Engineer: The target is a thioredoxin-dependent peroxiredoxin from Aureispira, or possibly one domain of it: MEIGDQLPAFSLRNQNNELITSQDWIGSPVVIYFYPSDYTRICTAQACSFRNRFNDFESLDVRIIGISHNSVASHRKFATEYQLPFDILSDEKDEVRQLFAVPKGVFGLLSGRVTYIFDAKGKLIKHYQADFKAKEHIVKALDVVKTLI

The starting binder is a nanobody: QVQLVESGGGLVQAGGSLKVSCAASGRTFSLPAMAWFRQAPGKEREFVSGIRLSGRTEYADSVKGRFTISRDNTKNTVSLQMDSLKPEDTAVYYCAATQTYRGRRDLRGKYDYWGQGTQVTVSS

Here is the predicted structure of the unmutated complex.
Amino acid sequence: MEIGDQLPAFSLRNQNNELITSQDWIGSPVVIYFYPSDYTRICTAQACSFRNRFNDFESLDVRIIGISHNSVASHRKFATEYQLPFDILSDEKDEVRQLFAVPKGVFGLLSGRVTYIFDAKGKLIKHYQADFKAKEHIVKALDVVKTLI
Amino acid sequence: QVQLVESGGGLVQAGGSLKVSCAASGRTFSLPAMAWFRQAPGKEREFVSGIRLSGRTEYADSVKGRFTISRDNTKNTVSLQMDSLKPEDTAVYYCAATQTYRGRRDLRGKYDYWGQGTQVTVSS
């Protein structure tokens, strides 16, 4: 995806098995982060960092969405254990990851870790890839969304 | 495990005011949405008011202009100031909270956690 691209239309189930539709996000900025898998050290640190700064995103009316290939059941356990206040969407077939053309990780060995920031009109305004820098994804996202005030 | 404890219920005369409060415990992080529901004897539980962490609010039409919801994100508390009370407002008032947003941030929707309720009785 390139800067200025439109938020793709898709639907996935969250950790409560509720169908979540991307078109419902239009009207507010959204931070969508793709991560490789639940419960790994870096994925857990990233999710907890988004949770720890959740109030900052909420005060700016910014939605946070996580996406991984894990099942709804795995997401439910993960979100419950770490008290995640945002939806984590199950992309078991990697269909939405492919729809975003999410880059592969280092040397093509990992599902890439990429954060996309869309404005309230659904236009991509920033993306950030770092496979091993969990907290930097939150810092970069906050820096960008603060410019939308 | 989040626990919600209501307080401030009681008996009040019609036209009077009452404030109910709810404290969340067992969680160190702010809850995305908190709400008040009520249930009168023989009726279904109904939405009264909700508030997001952002401060955005919704009200049932029957209480709009008379009730004011507020929250303290630092203390994880939500309050409902009820003014111009009517006998029809007599109910058990339940605090509710959700651990996650449900895609649309719908305050009238499903909530994960519920308090035990506090009785509000409005006499004529």

Where does it sit?

Analyst: On a patch of the target where helical F54 and E58 adjoin loops bearing D61, Q83 and P85. Numbering runs sequentially along each chain, with no antibody scheme. All structures and binding outcomes here are computed, and none is measured.

Engineer: Take P32A with R105I. The binder's P32 rests on target F54 and P85, while its R105 forms salt bridges with E58 and D61. Could these swaps cost it some predicted grip?

Analyst: Yes, the predicted grip loosens greatly, and no reliable pose emerges. Alanine offers less packing surface and isoleucine cannot pair with acids, so either may be responsible. The start remains the working design.

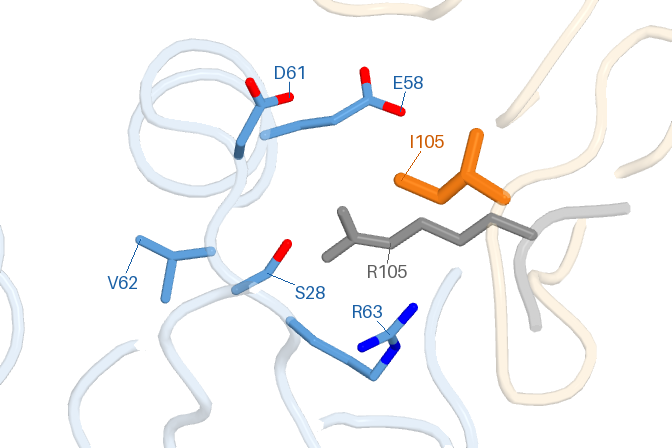
R105I near target E58, D61 and R63, with the old side chain gray, the new one orange and target residues blue. Here and below, any dashes link polar atoms that lie close in one sampled model; the text goes by what most predictions agree on, which may be fewer bonds.

Engineer: The binder's S54 touches target E58, and its R56 pairs with D61. Would S54R with R56M be predicted to bind less well than the working design?

Analyst: Yes, far less well, with no dependable placement. Arginine may be too bulky at 54, and methionine gives up the charge facing target D61.

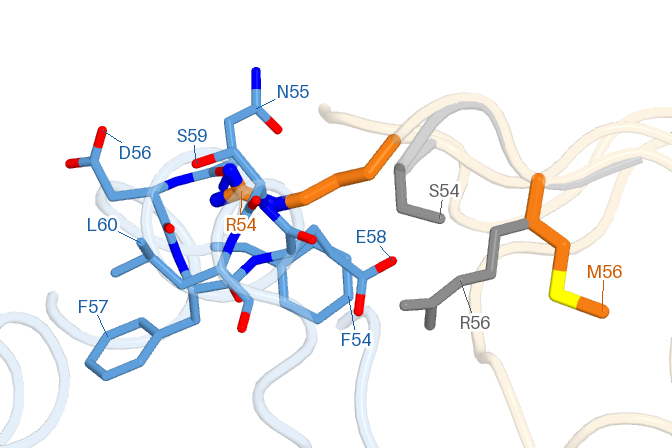
S54R and R56M, laid onto the earlier pose, near target N55, E58 and S59.

Engineer: Next, R56L with Y101H. Binder R56 has that salt bridge, and Y101 lies against target F54 and hydrogen-bonds to E58. Is predicted binding less or more avid?

Analyst: Less avid, and the pose is uncertain. Leucine cannot keep the salt bridge, and histidine's smaller ring may cover target F54 poorly.

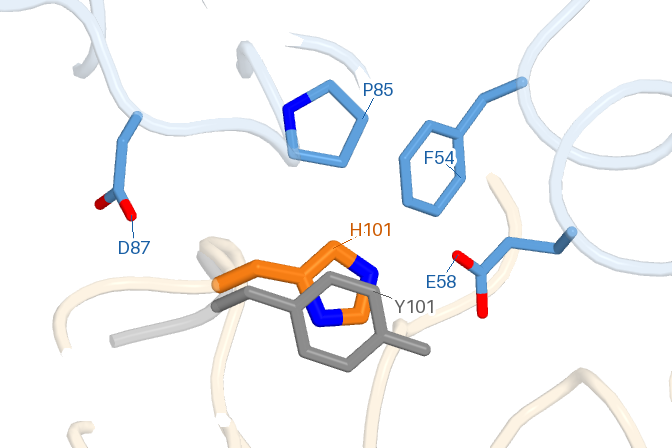
Y101H, laid onto the earlier pose, near target F54, E58 and P85.

Engineer: In CDR3, binder T100 touches target P85, Y101 touches F54 and E58, and R104 touches D24. Is it true that T100I, Y101W and R104P would leave predicted binding unaffected?

Analyst: No, predicted binding rises sharply, and this mutant becomes the working design. I100 meets target Q15, F86 and D87. W101 spans F54, E58, D61 and V62, with a backbone hydrogen bond to P85, and P104 lies against S28 and D61. Binder R52 gains a salt bridge to target E58 as R105 loses its own. Broader nonpolar packing probably helps, but no single swap can claim the credit.

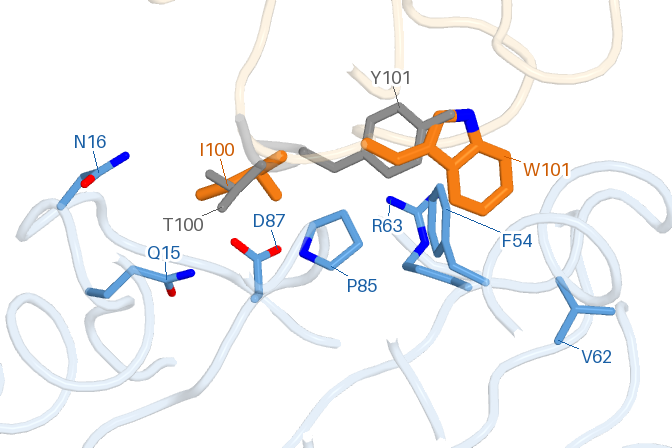
Y101W and T100I among target Q15, F54, V62, P85 and D87.

Engineer: Binder P32 still rests on target F54 and P85, and S54 now hydrogen-bonds to E58 and touches S59. Could P32A with S54R weaken the modelled hold?

Analyst: Yes, the modelled hold weakens greatly, leaving no trustworthy pose. Arginine may seem a natural partner for target E58, but it could crowd a spot that serine fits closely. Losing the proline may also matter.

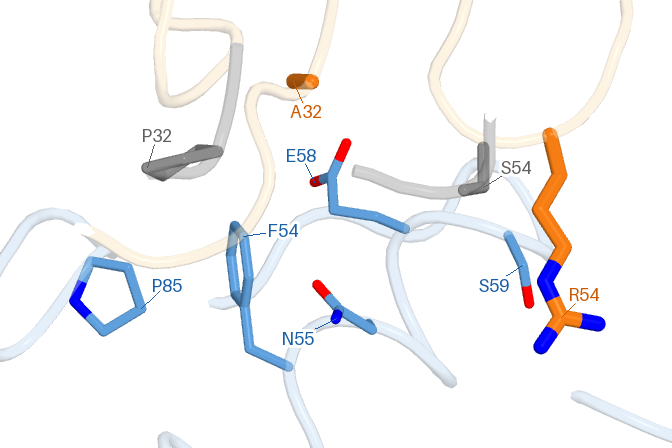
S54R and P32A near target F54, E58, S59 and P85.

Engineer: Consider S54Y with I100L, replacing the binder's serine at target E58 and its isoleucine at Q15, F86 and D87. Would this mutant be expected to bind less well?

Analyst: Yes, much less well in the prediction, which settles on no clear pose. Tyrosine again adds bulk at 54, and leucine branches farther from the backbone than isoleucine, so it may fit differently.

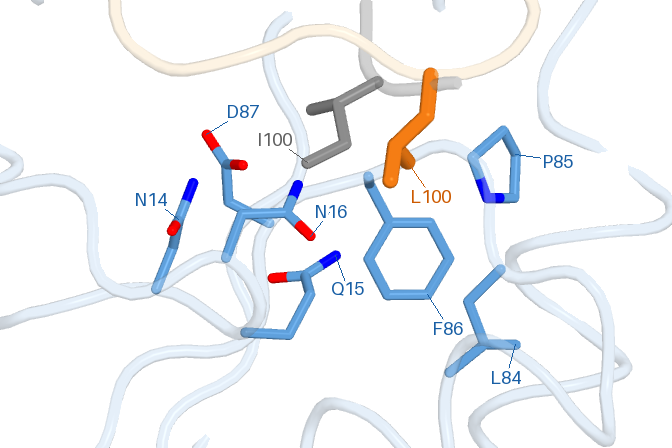
I100L beside target Q15, F86 and D87.

Engineer: Binder L53 leans on target F54 and N55, and W101 covers F54 and E58 while bonding to P85. Does L53D with W101P bind less or more avidly in the model?

Analyst: Far less avidly, without a credible pose. Aspartate brings charge to a nonpolar contact near the target's acids. Proline lacks both the aromatic ring and a backbone hydrogen to donate. Either could disrupt the fit.

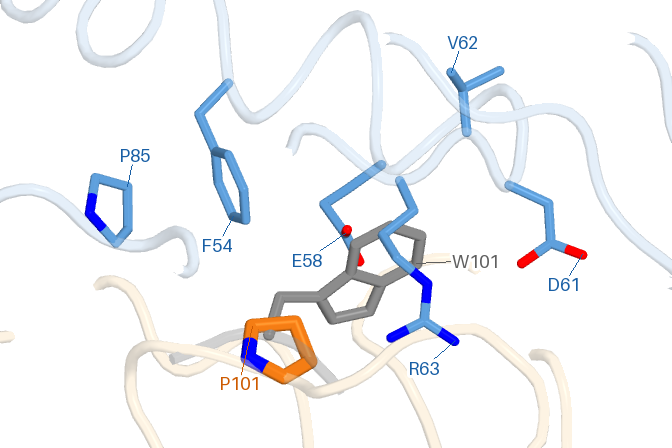
W101P near target F54, E58 and P85.

Engineer: Binder F29 contacts target R51 and Q83, Q99 grazes the stretch around P85, and I100 meets Q15, F86 and D87. Would F29S, Q99L and I100T leave computed binding unchanged?

Analyst: No, computed binding drops steeply, and the placement is unresolved. Serine and threonine both remove nonpolar surface, a plausible cause, though leucine's part is unknown.

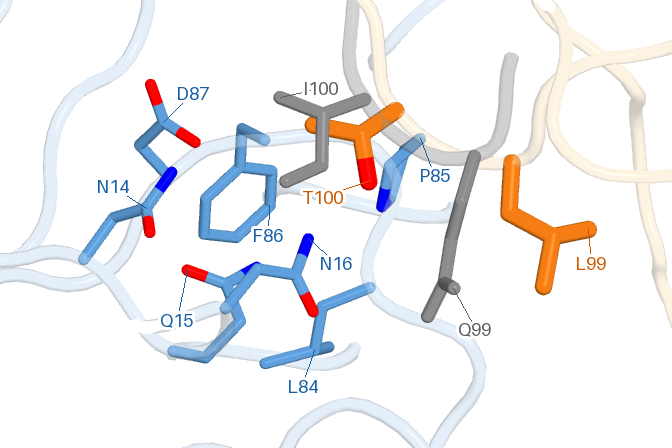
I100T and Q99L near target Q15, L84, P85 and F86.

Engineer: Now F29S with W101Y, where binder F29 meets target R51 and Q83, and W101 spans F54, E58, D61 and V62. Could that cost predicted grip?

Analyst: Yes, a great deal. S29 hydrogen-bonds to target Q83 but loses the packing there and on R51. Y101 keeps F54, E58 and the backbone bond to P85, but falls short of D61 and V62. Reduced coverage at both positions may explain it.

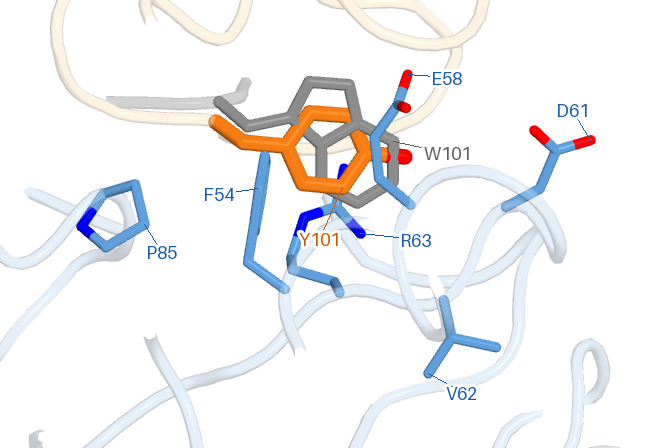
W101Y beside target F54, E58, D61 and V62.

Engineer: Binder R56 pairs with target D61, and Q99 brushes A79, T80, L84 and P85. Would R56K with Q99V be predicted to bind less well?

Analyst: No, it is predicted to bind better, and becomes the working design. K56 preserves the salt bridge, and V99 only skims target L84 and P85. The contacts do not explain the gain.

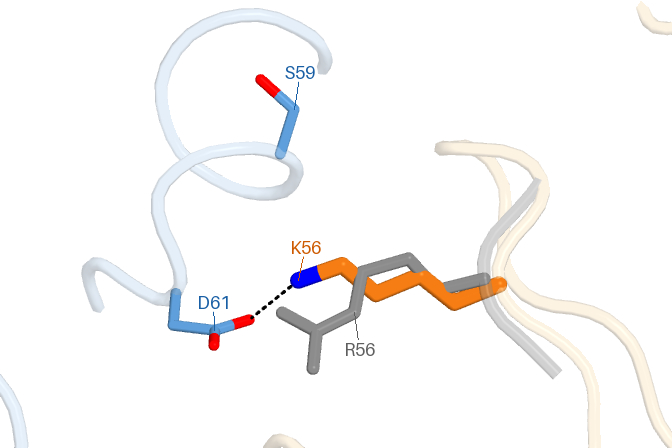
R56K near target S59 and D61.

Engineer: Binder F29 meets target R51 and Q83, R102 pairs with E18, and G103 grazes R63. Is F29L with R102F and G103A expected to bind less or more avidly?

Analyst: Much less avidly, by prediction. L29 keeps the same partners. F102 trades the salt bridge for contact with target R63, and A103 makes no lasting contact. Binder W101 also slips off target F54, and P104 off D61, which suggests a disturbed CDR3.

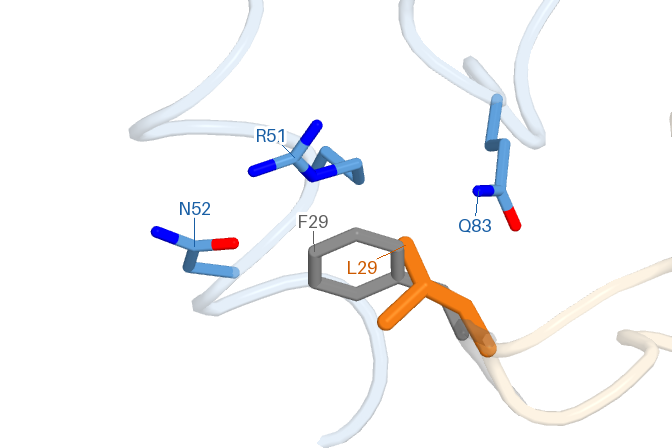
F29L beside target R51, N52 and Q83.

Engineer: Binder T28 hydrogen-bonds to target Q83 through backbone and side chain, V99 skims L84 and P85, and P104 rests on D61. Is it true that T28Q, V99M and P104K leave modelled binding unaffected?

Analyst: No, modelled binding falls a long way. Q28 keeps only the backbone bond, M99 adds no contact, and K104 leaves target D61, just brushing G27 and S28. Binder R102 gains a salt bridge to target D87, apparently too little to compensate. Proline's rigidity may also be missed.

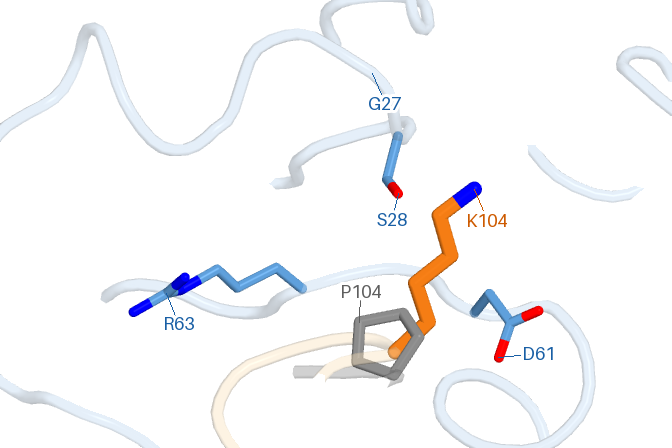
P104K near target G27, S28 and D61.

Engineer: What of L53V, S54V and G103R? The binder's leucine touches target F54 and N55, its serine bonds to E58, and its glycine grazes R63. Could the predicted grip suffer?

Analyst: Yes, severely, and no convincing pose remains. Valine shortens the reach at 53 and removes the hydroxyl at 54, while arginine at 103 may be repelled by target R63.

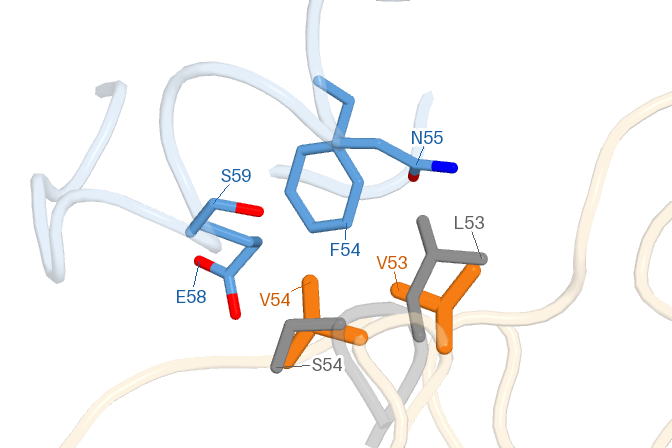
S54V and L53V near target F54, N55, E58 and S59.

Engineer: Binder R52 pairs with target E58 and D61, L53 touches F54 and N55, and I100 meets Q15, F86 and D87. Would R52N, L53E and I100Y bind less well in the model?

Analyst: Yes, far less well, with the pose in doubt. CDR2 loses a positive charge and gains a negative one near the target's acids, probably a poor match. Tyrosine may also be too large at 100.

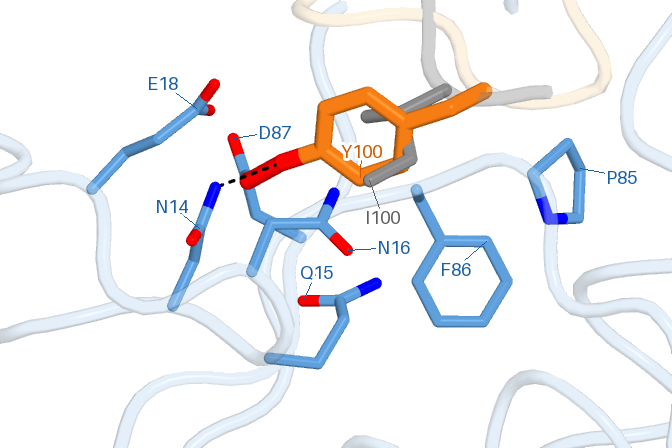
I100Y near target Q15, F86 and D87.

Engineer: Binder W101 now packs against target F54 and E58, and G103 still grazes R63. Is predicted binding less or more avid with W101K and G103S?

Analyst: Far less avid, and the binder has no well-defined position. Lysine probably cannot replace a broad ring against target F54, and serine may restrict a turn that glycine allows.

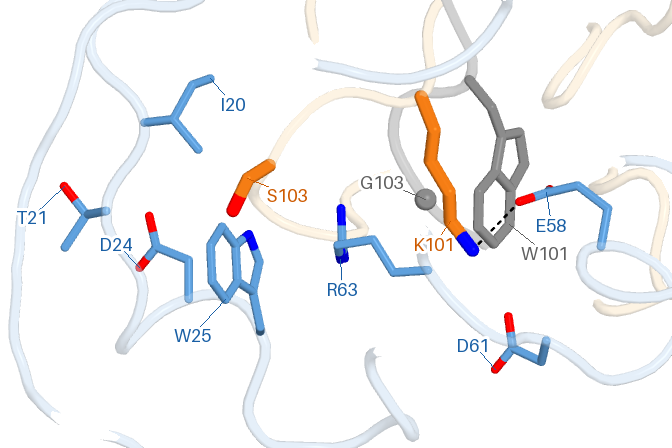
W101K and G103S with target D24, E58, D61 and R63.

Engineer: Binder S54 bonds to target E58 and touches S59, and K56 pairs with D61. Would S54G with K56E leave computed binding as it is?

Analyst: No, computed binding drops. G54 keeps only the backbone bond to target E58, and E56 has no stable contact, plausibly because D61 repels it.

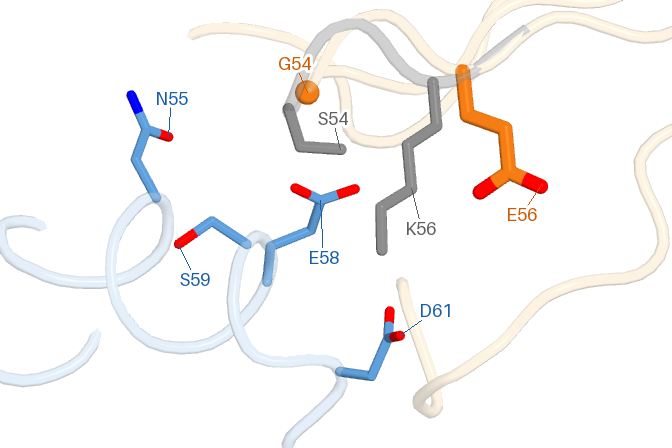
S54G and K56E near target E58, S59 and D61.

Engineer: Which design is best overall?

Analyst: The one carrying R56K, Q99V, T100I, Y101W and R104P. It is predicted to bind far better than the start, with moderate confidence in its interface: QVQLVESGGGLVQAGGSLKVSCAASGRTFSLPAMAWFRQAPGKEREFVSGIRLSGKTEYADSVKGRFTISRDNTKNTVSLQMDSLKPEDTAVYYCAATVIWRGPRDLRGKYDYWGQGTQVTVSS

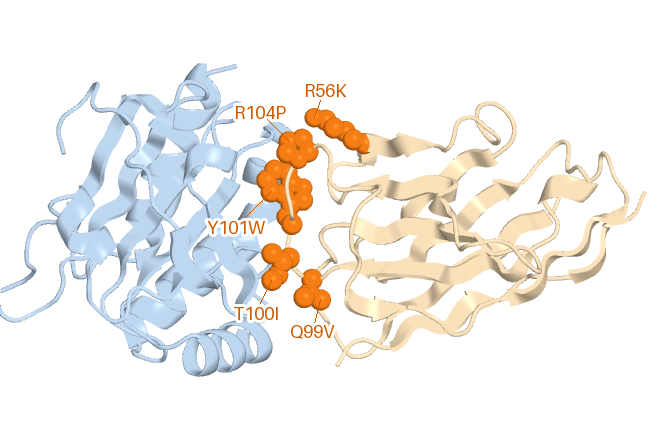
The final complex, with the target pale blue, the binder pale orange and side chains that differ from the start as orange spheres.

Engineer: What does this target want from a binder?

Analyst: The predictions favor nonpolar packing around target F54, P85 and F86, supplied by the binder's P32, L53, I100 and large aromatic W101. They favor positive side chains at binder 52 and 56 facing target E58 and D61, with small, hydrogen-bonding S54 between them. At the edges, binder R27, T28 and F29 hold target Q83, R102 pairs with E18, and P104 rests on D61, next to G103, which is best left as glycine.

They argue against acids at binder 53 or 56, bulk at 54, and giving up the ring at 101 or the packing at 29. Every mutant combines swaps, so each of these preferences is an inference.